Q: The target is a bacterial DUF2007 domain-containing protein: MRKGSRERWVLLYSAADAMEGNIVLNLLREAGVHAMPRPQGHIYVQWTSPVDILVPQEEMERAQQVLNEAKEAAEPKEGDNGHYGE

The starting design is a 91-residue minibinder: GMKLYEALAKFLEEFKKKPDSDLKEAIDELEQIIDQYDLSPEIRSRLQRAIELMRYFVKAFPKKGDERKARRLLIASIRDFAKSIREIEAQ

The two are predicted to dock like this:
């Protein structure tokens, strides 16, 4: 069942579980992005199953910008592994 | 004692009554509540990751007048936590 080209939903983010996925959804929705979850795992263990976050294709650029801004503050602090140790 | 999902639901109701409360302090209190429960390492790890995401995303909104959005994000996230924990505790 398709509504035509303007309502294609594309994958933006793959969360490891429902707890992570819901927080990302809430962030996107508060930023004005239409976002929808799609569970990937077995339906009997919903909280531990990976969850894809989908957005309309026409909102993908804005959604990615929202995540990129969030990612800048979440930069790994351990990226400096230039030690000569064995 | 109170089950974790009941403690989270109670915390959420009290948090909603305090519209001017500090969001960082609220997240700290949430973490302290969770710390009082004997959780499997897997569940604790997932909750700790979720808490760190909440701290991070709440910081993303405090730019001049966005605190209402950060508060709504936190309220929604705590509600979702309680639901998820209730499902886990029902297994």
């Amino acid at each position: 069942m398709r509504k035509g080209s303007r309502e294609r939903w594309v994958l933006l983010y793959s969360a490891a579980d429902a707890m992570e996925g819901n927080i990302v959804l809430n962030l996107l929705r508060e930023a004005g992005v239409h976002a929808m979850p799609r569970p990937q795992g077995h339906i009997y263990v919903q909280w531990t199953s990976p969850v894809d976050i989908l957005v309309p294709q026409e909102e993908m650029e804005r959604a990615q910008q929202v995540l990129n801004e969030a990612k800048e503050a979440a930069e790994p602090k351990e990226g400096d592994n230039g030690h000569y140790g064995e | 004692g109170m089950k974790l999902y009941e403690a989270l639901a109670k915390f959420l109701e009290e948090f909603k009554k305090k519209p001017d409360s500090d969001l960082k302090e609220a997240i700290d209190e949430l973490e302290q509540i969770i710390d009082q429960y004997d959780l499997s390492p897997e569940i604790r790890s997932r909750l700790q990751r979720a808490i760190e995401l909440m701290r991070y995303f709440v910081k993303a909104f405090p730019k001049k007048g966005d605190e209402r959005k950060a508060r709504r994000l936190l309220i929604a996230s705590i509600r979702d936590f309680a639901k998820s924990i209730r499902e886990i505790e029902a297994q």

Where do they meet?

A: The binder's third and fourth helices cover a mostly helical site. Target M19, I23, V24, L27 and A70 form a nonpolar strip, bordered by polar D17, E20, N22, N26 and E30, with W47 on a loop at one end. Every structure and binding outcome here comes from prediction rather than measurement.

Q: The first mutant has R to H at position 72, F to W at 81, I to V at 88 and Q to S at 91. In helix 4, R72 forms a salt bridge with target E30, F81 touches target I23, and I88 meets target W47, which Q91 grazes. Is this likely to harm binding?

A: Yes, it is predicted to be harmful. H72 hydrogen-bonds to target E30, W81 touches target M19 and I23, V88 stays on target W47, and S91 has no lasting partner. Giving up the salt bridge may be part of the cost.

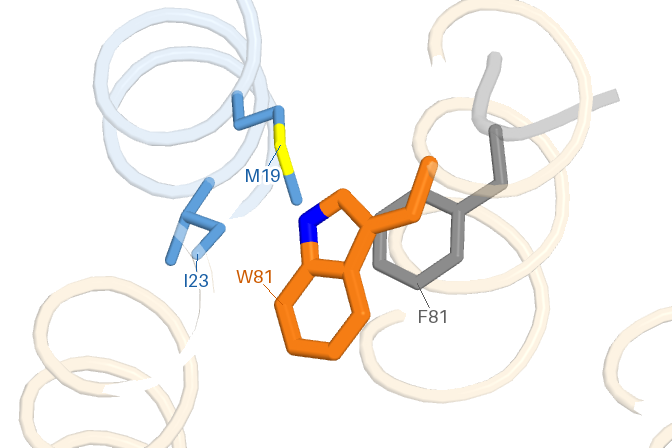
F to W at position 81 beside target M19 and I23, with the old side chain gray, the new one orange and target residues blue. These views use one predicted model apiece and draw its polar contacts as dashes; the text goes by what most predictions agree on, which may be fewer bonds.

Q: Next come F to Y at position 61 and R to T at 72. F61 lies against target L27 and E30, the latter also R72's partner. True or false: this mutant would outperform the running best.

A: False, it is expected to fall far short. No reliable binding arrangement emerges. Plausibly, threonine cannot replace the charge pair, and tyrosine's hydroxyl may fit poorly nearby.

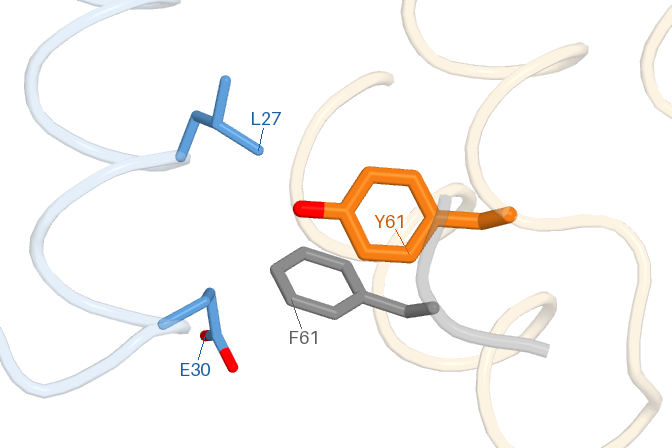
F to Y at position 61, with target L27 and E30.

Q: Take R to D at position 46 and L to Y at 53, both in helix 3. R46 pairs with target D17 and touches target W47 and T48; L53 meets target E20 and I23. Improvement or liability?

A: A severe predicted liability, with no dependable placement on the target. Aspartate probably repels target D17, and tyrosine may crowd leucine's space.

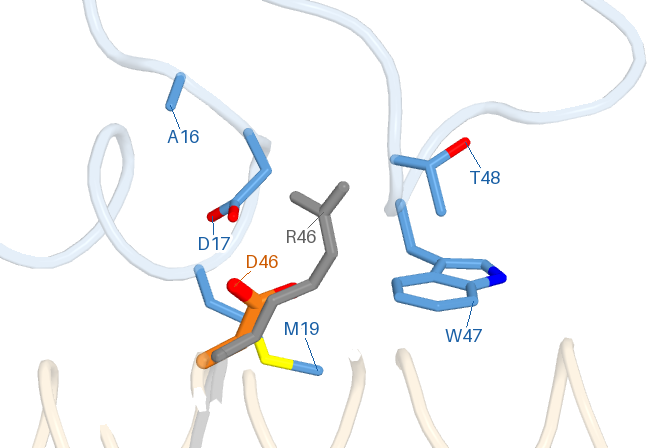
R to D at position 46, overlaid on the earlier pose, with target D17, W47 and T48.

Q: Consider R to H at position 46, R to Y at 49, L to V at 53 and D to L at 80. The arginines pair with target D17 and E20, L53 touches target I23, and binder D80 hydrogen-bonds to target N26. What is the expected outcome?

A: Binding is likely much impaired, and the complex is too uncertain to read. Removing two salt bridges and a hydrogen bond together may leave the polar border poorly matched.

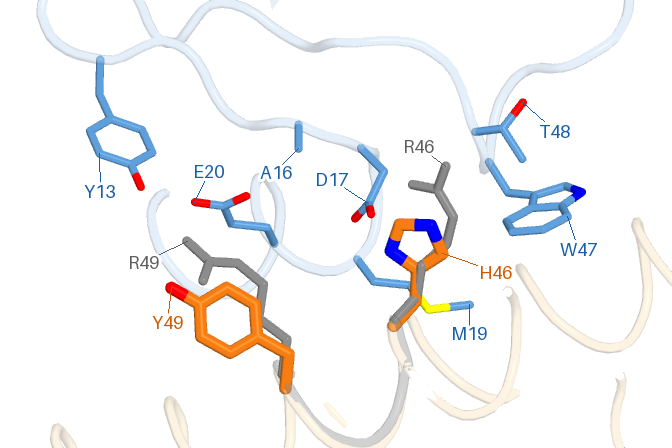
R to H at position 46 and R to Y at 49, overlaid on the earlier pose, near target D17, E20 and W47.

Q: Now R to E at position 72, S to T at 77, I to T at 85 and Q to L at 91. R72 pairs with target E30, S77 hydrogen-bonds to target N26, and the others only brush the target. Gain or loss?

A: A large predicted loss, without a trustworthy bound structure. Glutamate facing target E30 suggests charge repulsion, though the other mutations may contribute.

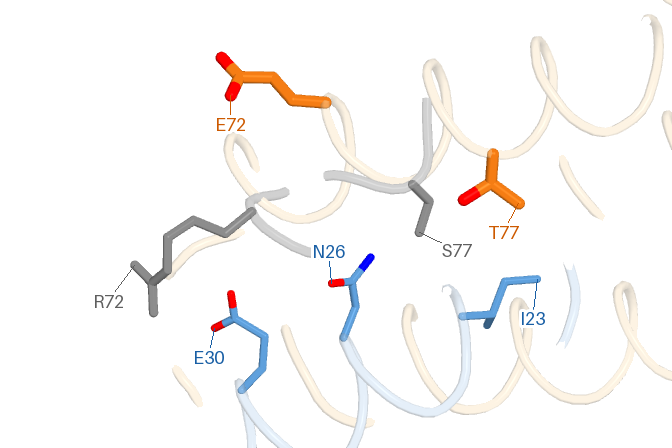
S to T at position 77 and R to E at 72, with target I23, N26 and E30.

Q: Binder K63 has no stable contact, while S84, in helix 4, touches target M19. Any binding penalty from K to R at position 63 with S to I at 84?

A: None; the predicted bonus is large, and this becomes the running best. I84 nestles against target A18, M19 and W47, while R63 finds no steady partner. The likely explanation is that isoleucine fills a nonpolar corner that small, polar serine leaves open.

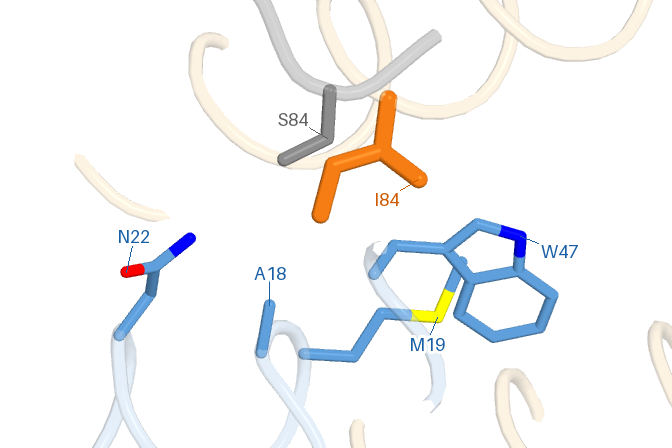
S to I at position 84, with target A18, M19 and W47.

Q: On that background come R to F at position 46, R to D at 49, Y to F at 56 and I to V at 85. R46 pairs with target D17, Y56 touches target A74, and R49 and I85 skim target A16 and M19, respectively. Is harm likely?

A: Yes, substantial harm is predicted. F46 touches target D17, M19 and W47 without a salt bridge, F56 keeps target A74, and D49 and V85 disengage. Binder L47, F57 and F81 each lose a nonpolar contact, so both charge pairing and packing may suffer.

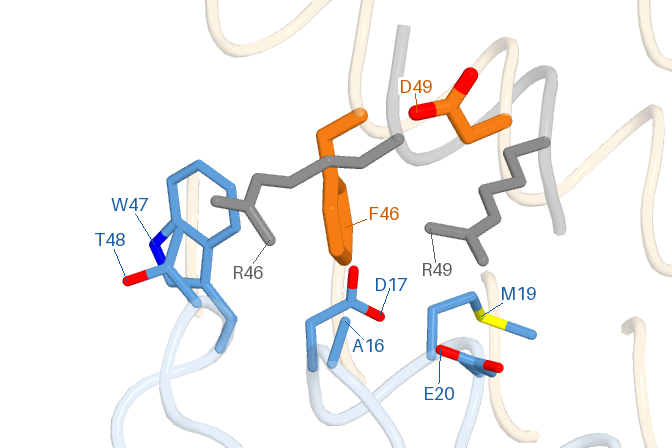
R to F at position 46 and R to D at 49, near target D17, E20 and W47.

Q: Another mutant has R to S at position 46, L to I at 47, R to E at 49 and I to A at 85. L47 rests on target M19; the others start as just described. True or false: it would beat the running best.

A: False, it is predicted to underperform. S46 hydrogen-bonds to target D17 and I47 keeps target M19, but E49 and A85 make no lasting contact. Serine's hydrogen bond probably cannot replace arginine's charge and reach.

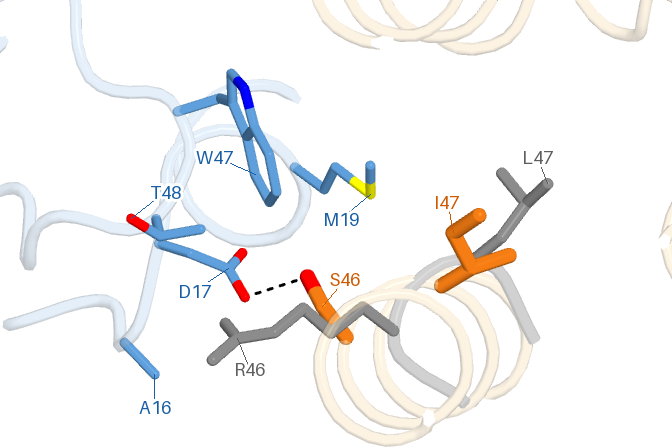
R to S at position 46 and L to I at 47, with target D17, M19 and W47.

Q: Binder Y56 touches target A74, and I85 hardly reaches target M19. Does Y to A at position 56 with I to F at 85 help binding or hurt it?

A: It improves predicted binding, and both mutations carry forward. A56 still touches target A74, F85 settles against target M19, and binder L73 gains target L27, although R46 loses some packing. Phenylalanine may cover the methionine better, while the ring at 56 seems dispensable.

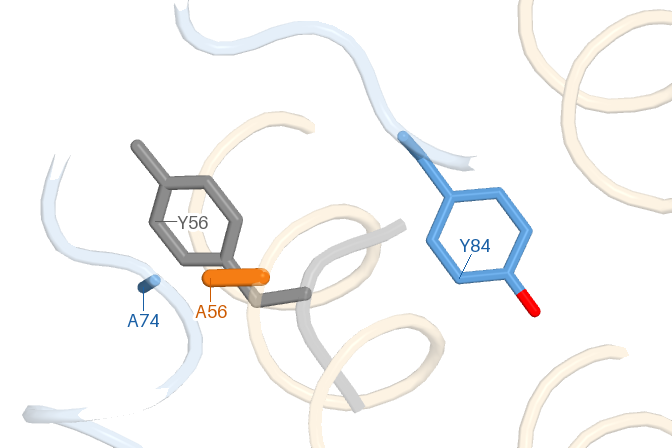
Y to A at position 56, with target A74 and Y84.

Q: Binder R46 now holds target D17 and W47, and F57 sits among target I23, V24, L27 and A70. What is expected from R to N at position 46 with F to W at 57?

A: Binding is likely far weaker than the running best's. N46 touches target D17 without a salt bridge, and W57 retains only target L27. Tryptophan may be too bulky for that hollow, though the lost charge could matter too.

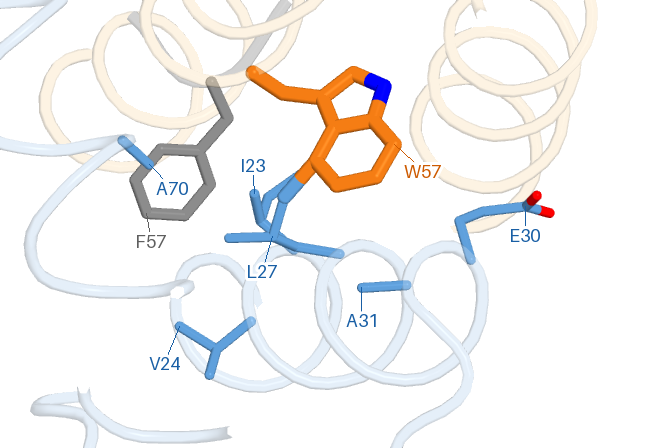
F to W at position 57, with target I23, V24, L27 and A70.

Q: Those same two residues change by R to Q at position 46 and F to Q at 57, alongside V to L at 58 and K to R at 59. V58 has no regular partner, and K59 grazes target A73. Gain or loss?

A: A loss, as modelled. Q46 and R59 hydrogen-bond to the target backbone at T48 and A74, respectively, and L58 stays uninvolved. Q57 only skims target I23 and L27, suggesting that the new bonds cannot repay the lost aromatic packing and salt bridge.

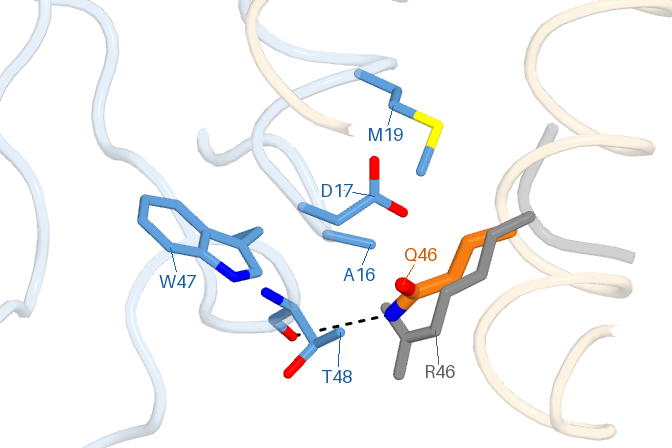
R to Q at position 46, with target D17, W47 and T48.

Q: Next are K to E at position 24, R to F at 46, A to G at 60 and A to V at 76. The old residues meet target Y84, D17, A70 and, faintly, N26, in that order. Any penalty?

A: Yes, a heavy predicted penalty. F46 lies against target D17, W47 and T48, and V76 against target N26, but E24 disengages and G60 scarcely reaches target A70. The missing salt bridge and glycine's tendency to loosen helices are plausible causes.

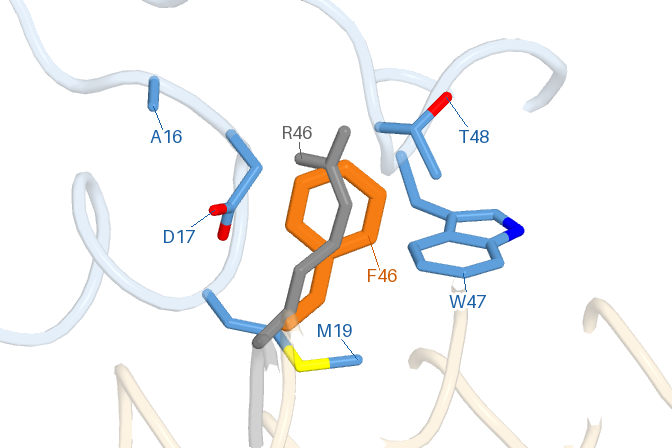
R to F at position 46, with target D17, W47 and T48.

Q: Binder E14, in helix 1, is off the interface, and K59 brushes target A73. Is E to D at position 14 with K to R at 59 likely to be harmful?

A: No, it is predicted to be neutral, so the running best stays. D14 remains uninvolved, while R59 hydrogen-bonds to the backbone of target A73. Such a peripheral bond may do little more than replace one with water.

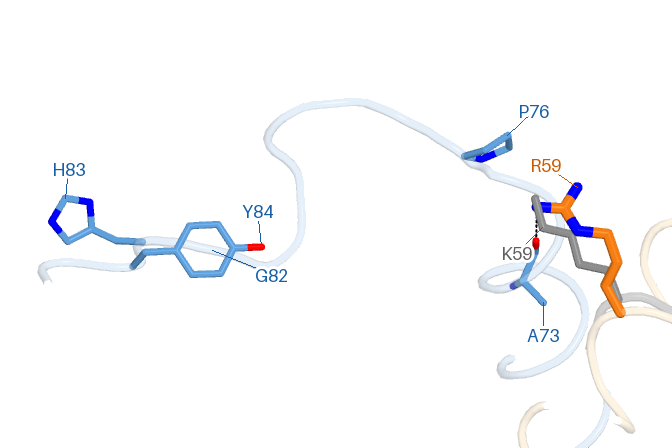
K to R at position 59, near target A73 and P76.

Q: Take L to M at position 47, L to Y at 53, R to P at 72 and L to H at 73. The leucines cover target M19, E20, I23, N26 and L27 between them, and R72 pairs with target E30. True or false: this mutant would come out ahead.

A: False, it is predicted to trail badly, with no credible docked arrangement. Proline removes the charge and may distort helix 4, while the other mutations could disrupt packing.

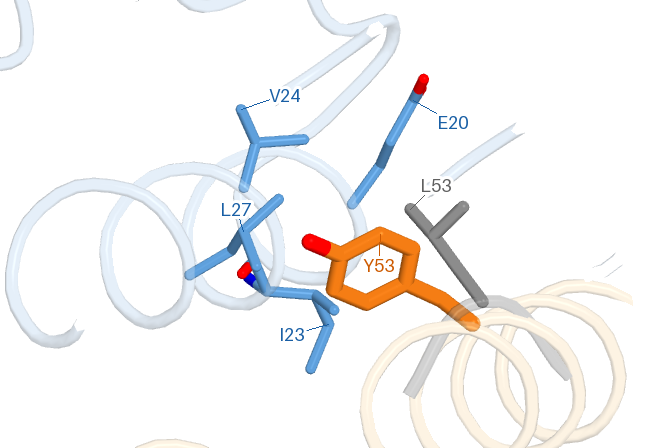
L to Y at position 53, overlaid on the earlier pose, with target E20, I23, V24 and L27.

Q: Now F to H at position 11, K to R at 59, A to Y at 60 and P to L at 62. A60 touches target A70, K59 grazes target A73, and the others lack steady contacts. Improvement or liability?

A: A predicted improvement, and all four join the running best. Y60 spans target L27, V66, E69 and A70, while R59 hydrogen-bonds to the backbone of target A73 and A74. H11 and L62 stay off the interface. Tyrosine's broader coverage seems the likeliest contributor, since R59 also appears in a tie, but no mutant isolates it.

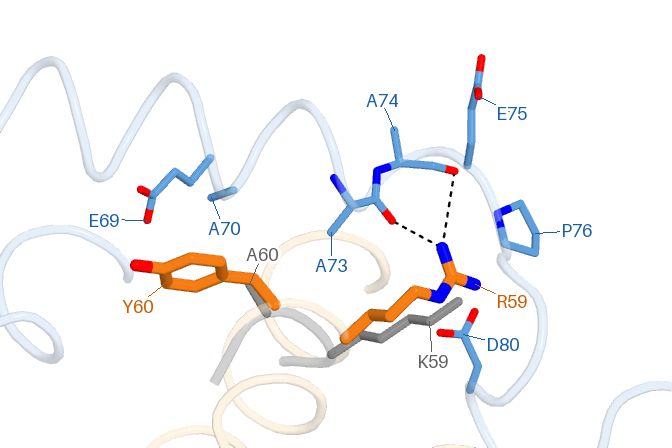
K to R at position 59 and A to Y at 60, with target E69, A70, A73 and A74.

Q: Binder R63 now touches target A73 and like-charged K77, bonds to the backbone of target E75 and pairs with target D80. Binder K24 has no stable partner. What is expected from K to E at position 24 with R to K at 63?

A: Likely comparable binding, so neither is kept. K63 merely brushes target A73, and E24 remains free. Arginine's contacts with the target loop apparently add little.

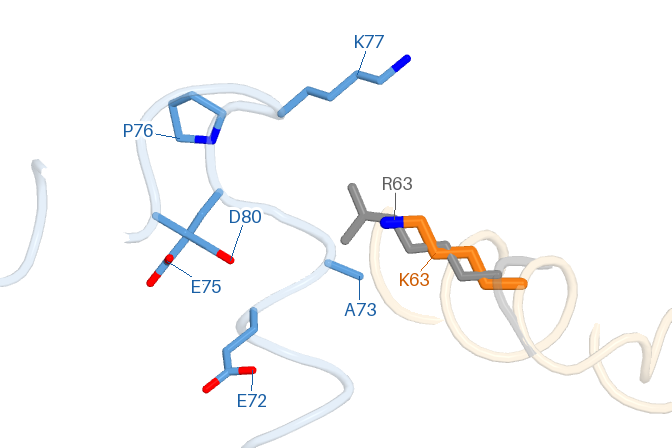
R to K at position 63, with target A73, E75, K77 and D80.

Q: Binder L47 rests on target M19, while binder D80 touches target N22 and hydrogen-bonds to target N26. Is L to A at position 47 with D to S at 80 a gain or a loss?

A: A predicted wash, leaving the running best unchanged. A47 hardly reaches target M19, and S80 keeps target N22 but drops the hydrogen bond. Neighbouring binder residues may cover these spots well enough.

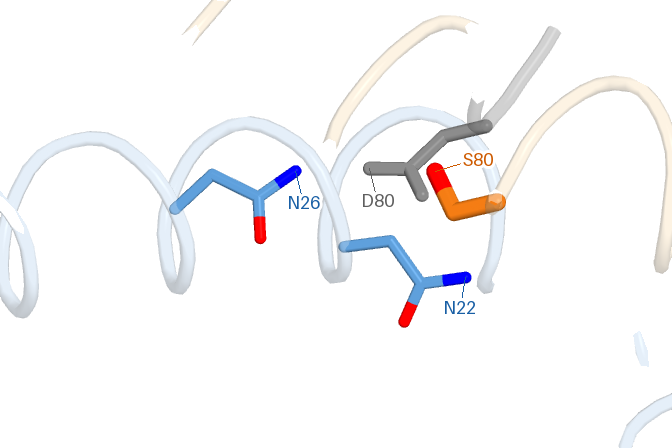
D to S at binder position 80, with target N22 and N26.

Q: Consider R to G at position 46, M to R at 54, A to I at 76 and I to R at 88. R46 pairs with target D17, M54 touches target I23, A76 skims target N26, and I88 meets target W47. Any penalty?

A: Yes, a large one is predicted. G46 and I76 make only glancing contact, and binder S77 loses its hydrogen bond to target N26. R54 and R88 keep the old partners, but placing charges on nonpolar surface probably compounds the loss of the salt bridge.

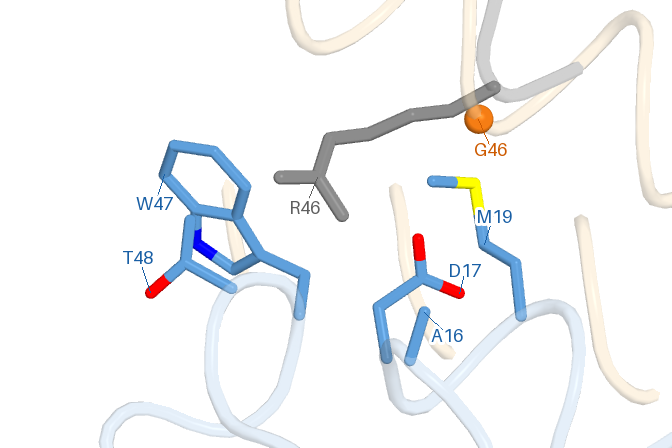
R to G at position 46, with target D17, M19 and W47.

Q: Which design is best overall?

A: The one carrying H11, A56, R59, Y60, L62, R63, I84 and F85. It has a confidently modelled interface and is predicted to bind far better than the start: GMKLYEALAKHLEEFKKKPDSDLKEAIDELEQIIDQYDLSPEIRSRLQRAIELMRAFVRYFLRKGDERKARRLLIASIRDFAKIFREIEAQ

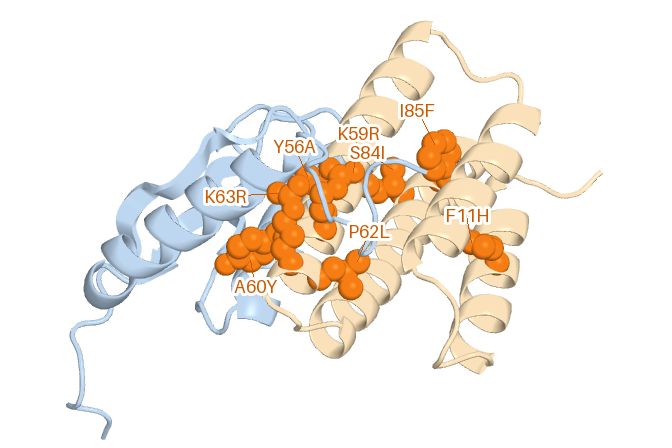
The final complex, with the target pale blue, the binder pale orange and side chains that differ from the start as orange spheres.

Q: What does this target want from a binder?

A: The predictions favor broad nonpolar coverage from helices 3 and 4. Binder I84, F85 and I88 cover the end formed by target M19 and W47; binder L53, M54 and F81 surround target I23; and aromatic F57, Y60 and F61 gather around target L27. At the border, they favor arginines at binder positions 46 and 72, facing target D17 and E30, with S77 supplying a hydrogen bond to target N26.

Every mutant replacing binder R46, L53, F57 or R72 fares worse, although always alongside other mutations. Positions 47, 56, 63 and 80 appear more forgiving. The predictions argue against acids facing the target's acids, charges on its nonpolar strip, and a bulkier or polar side chain at 57.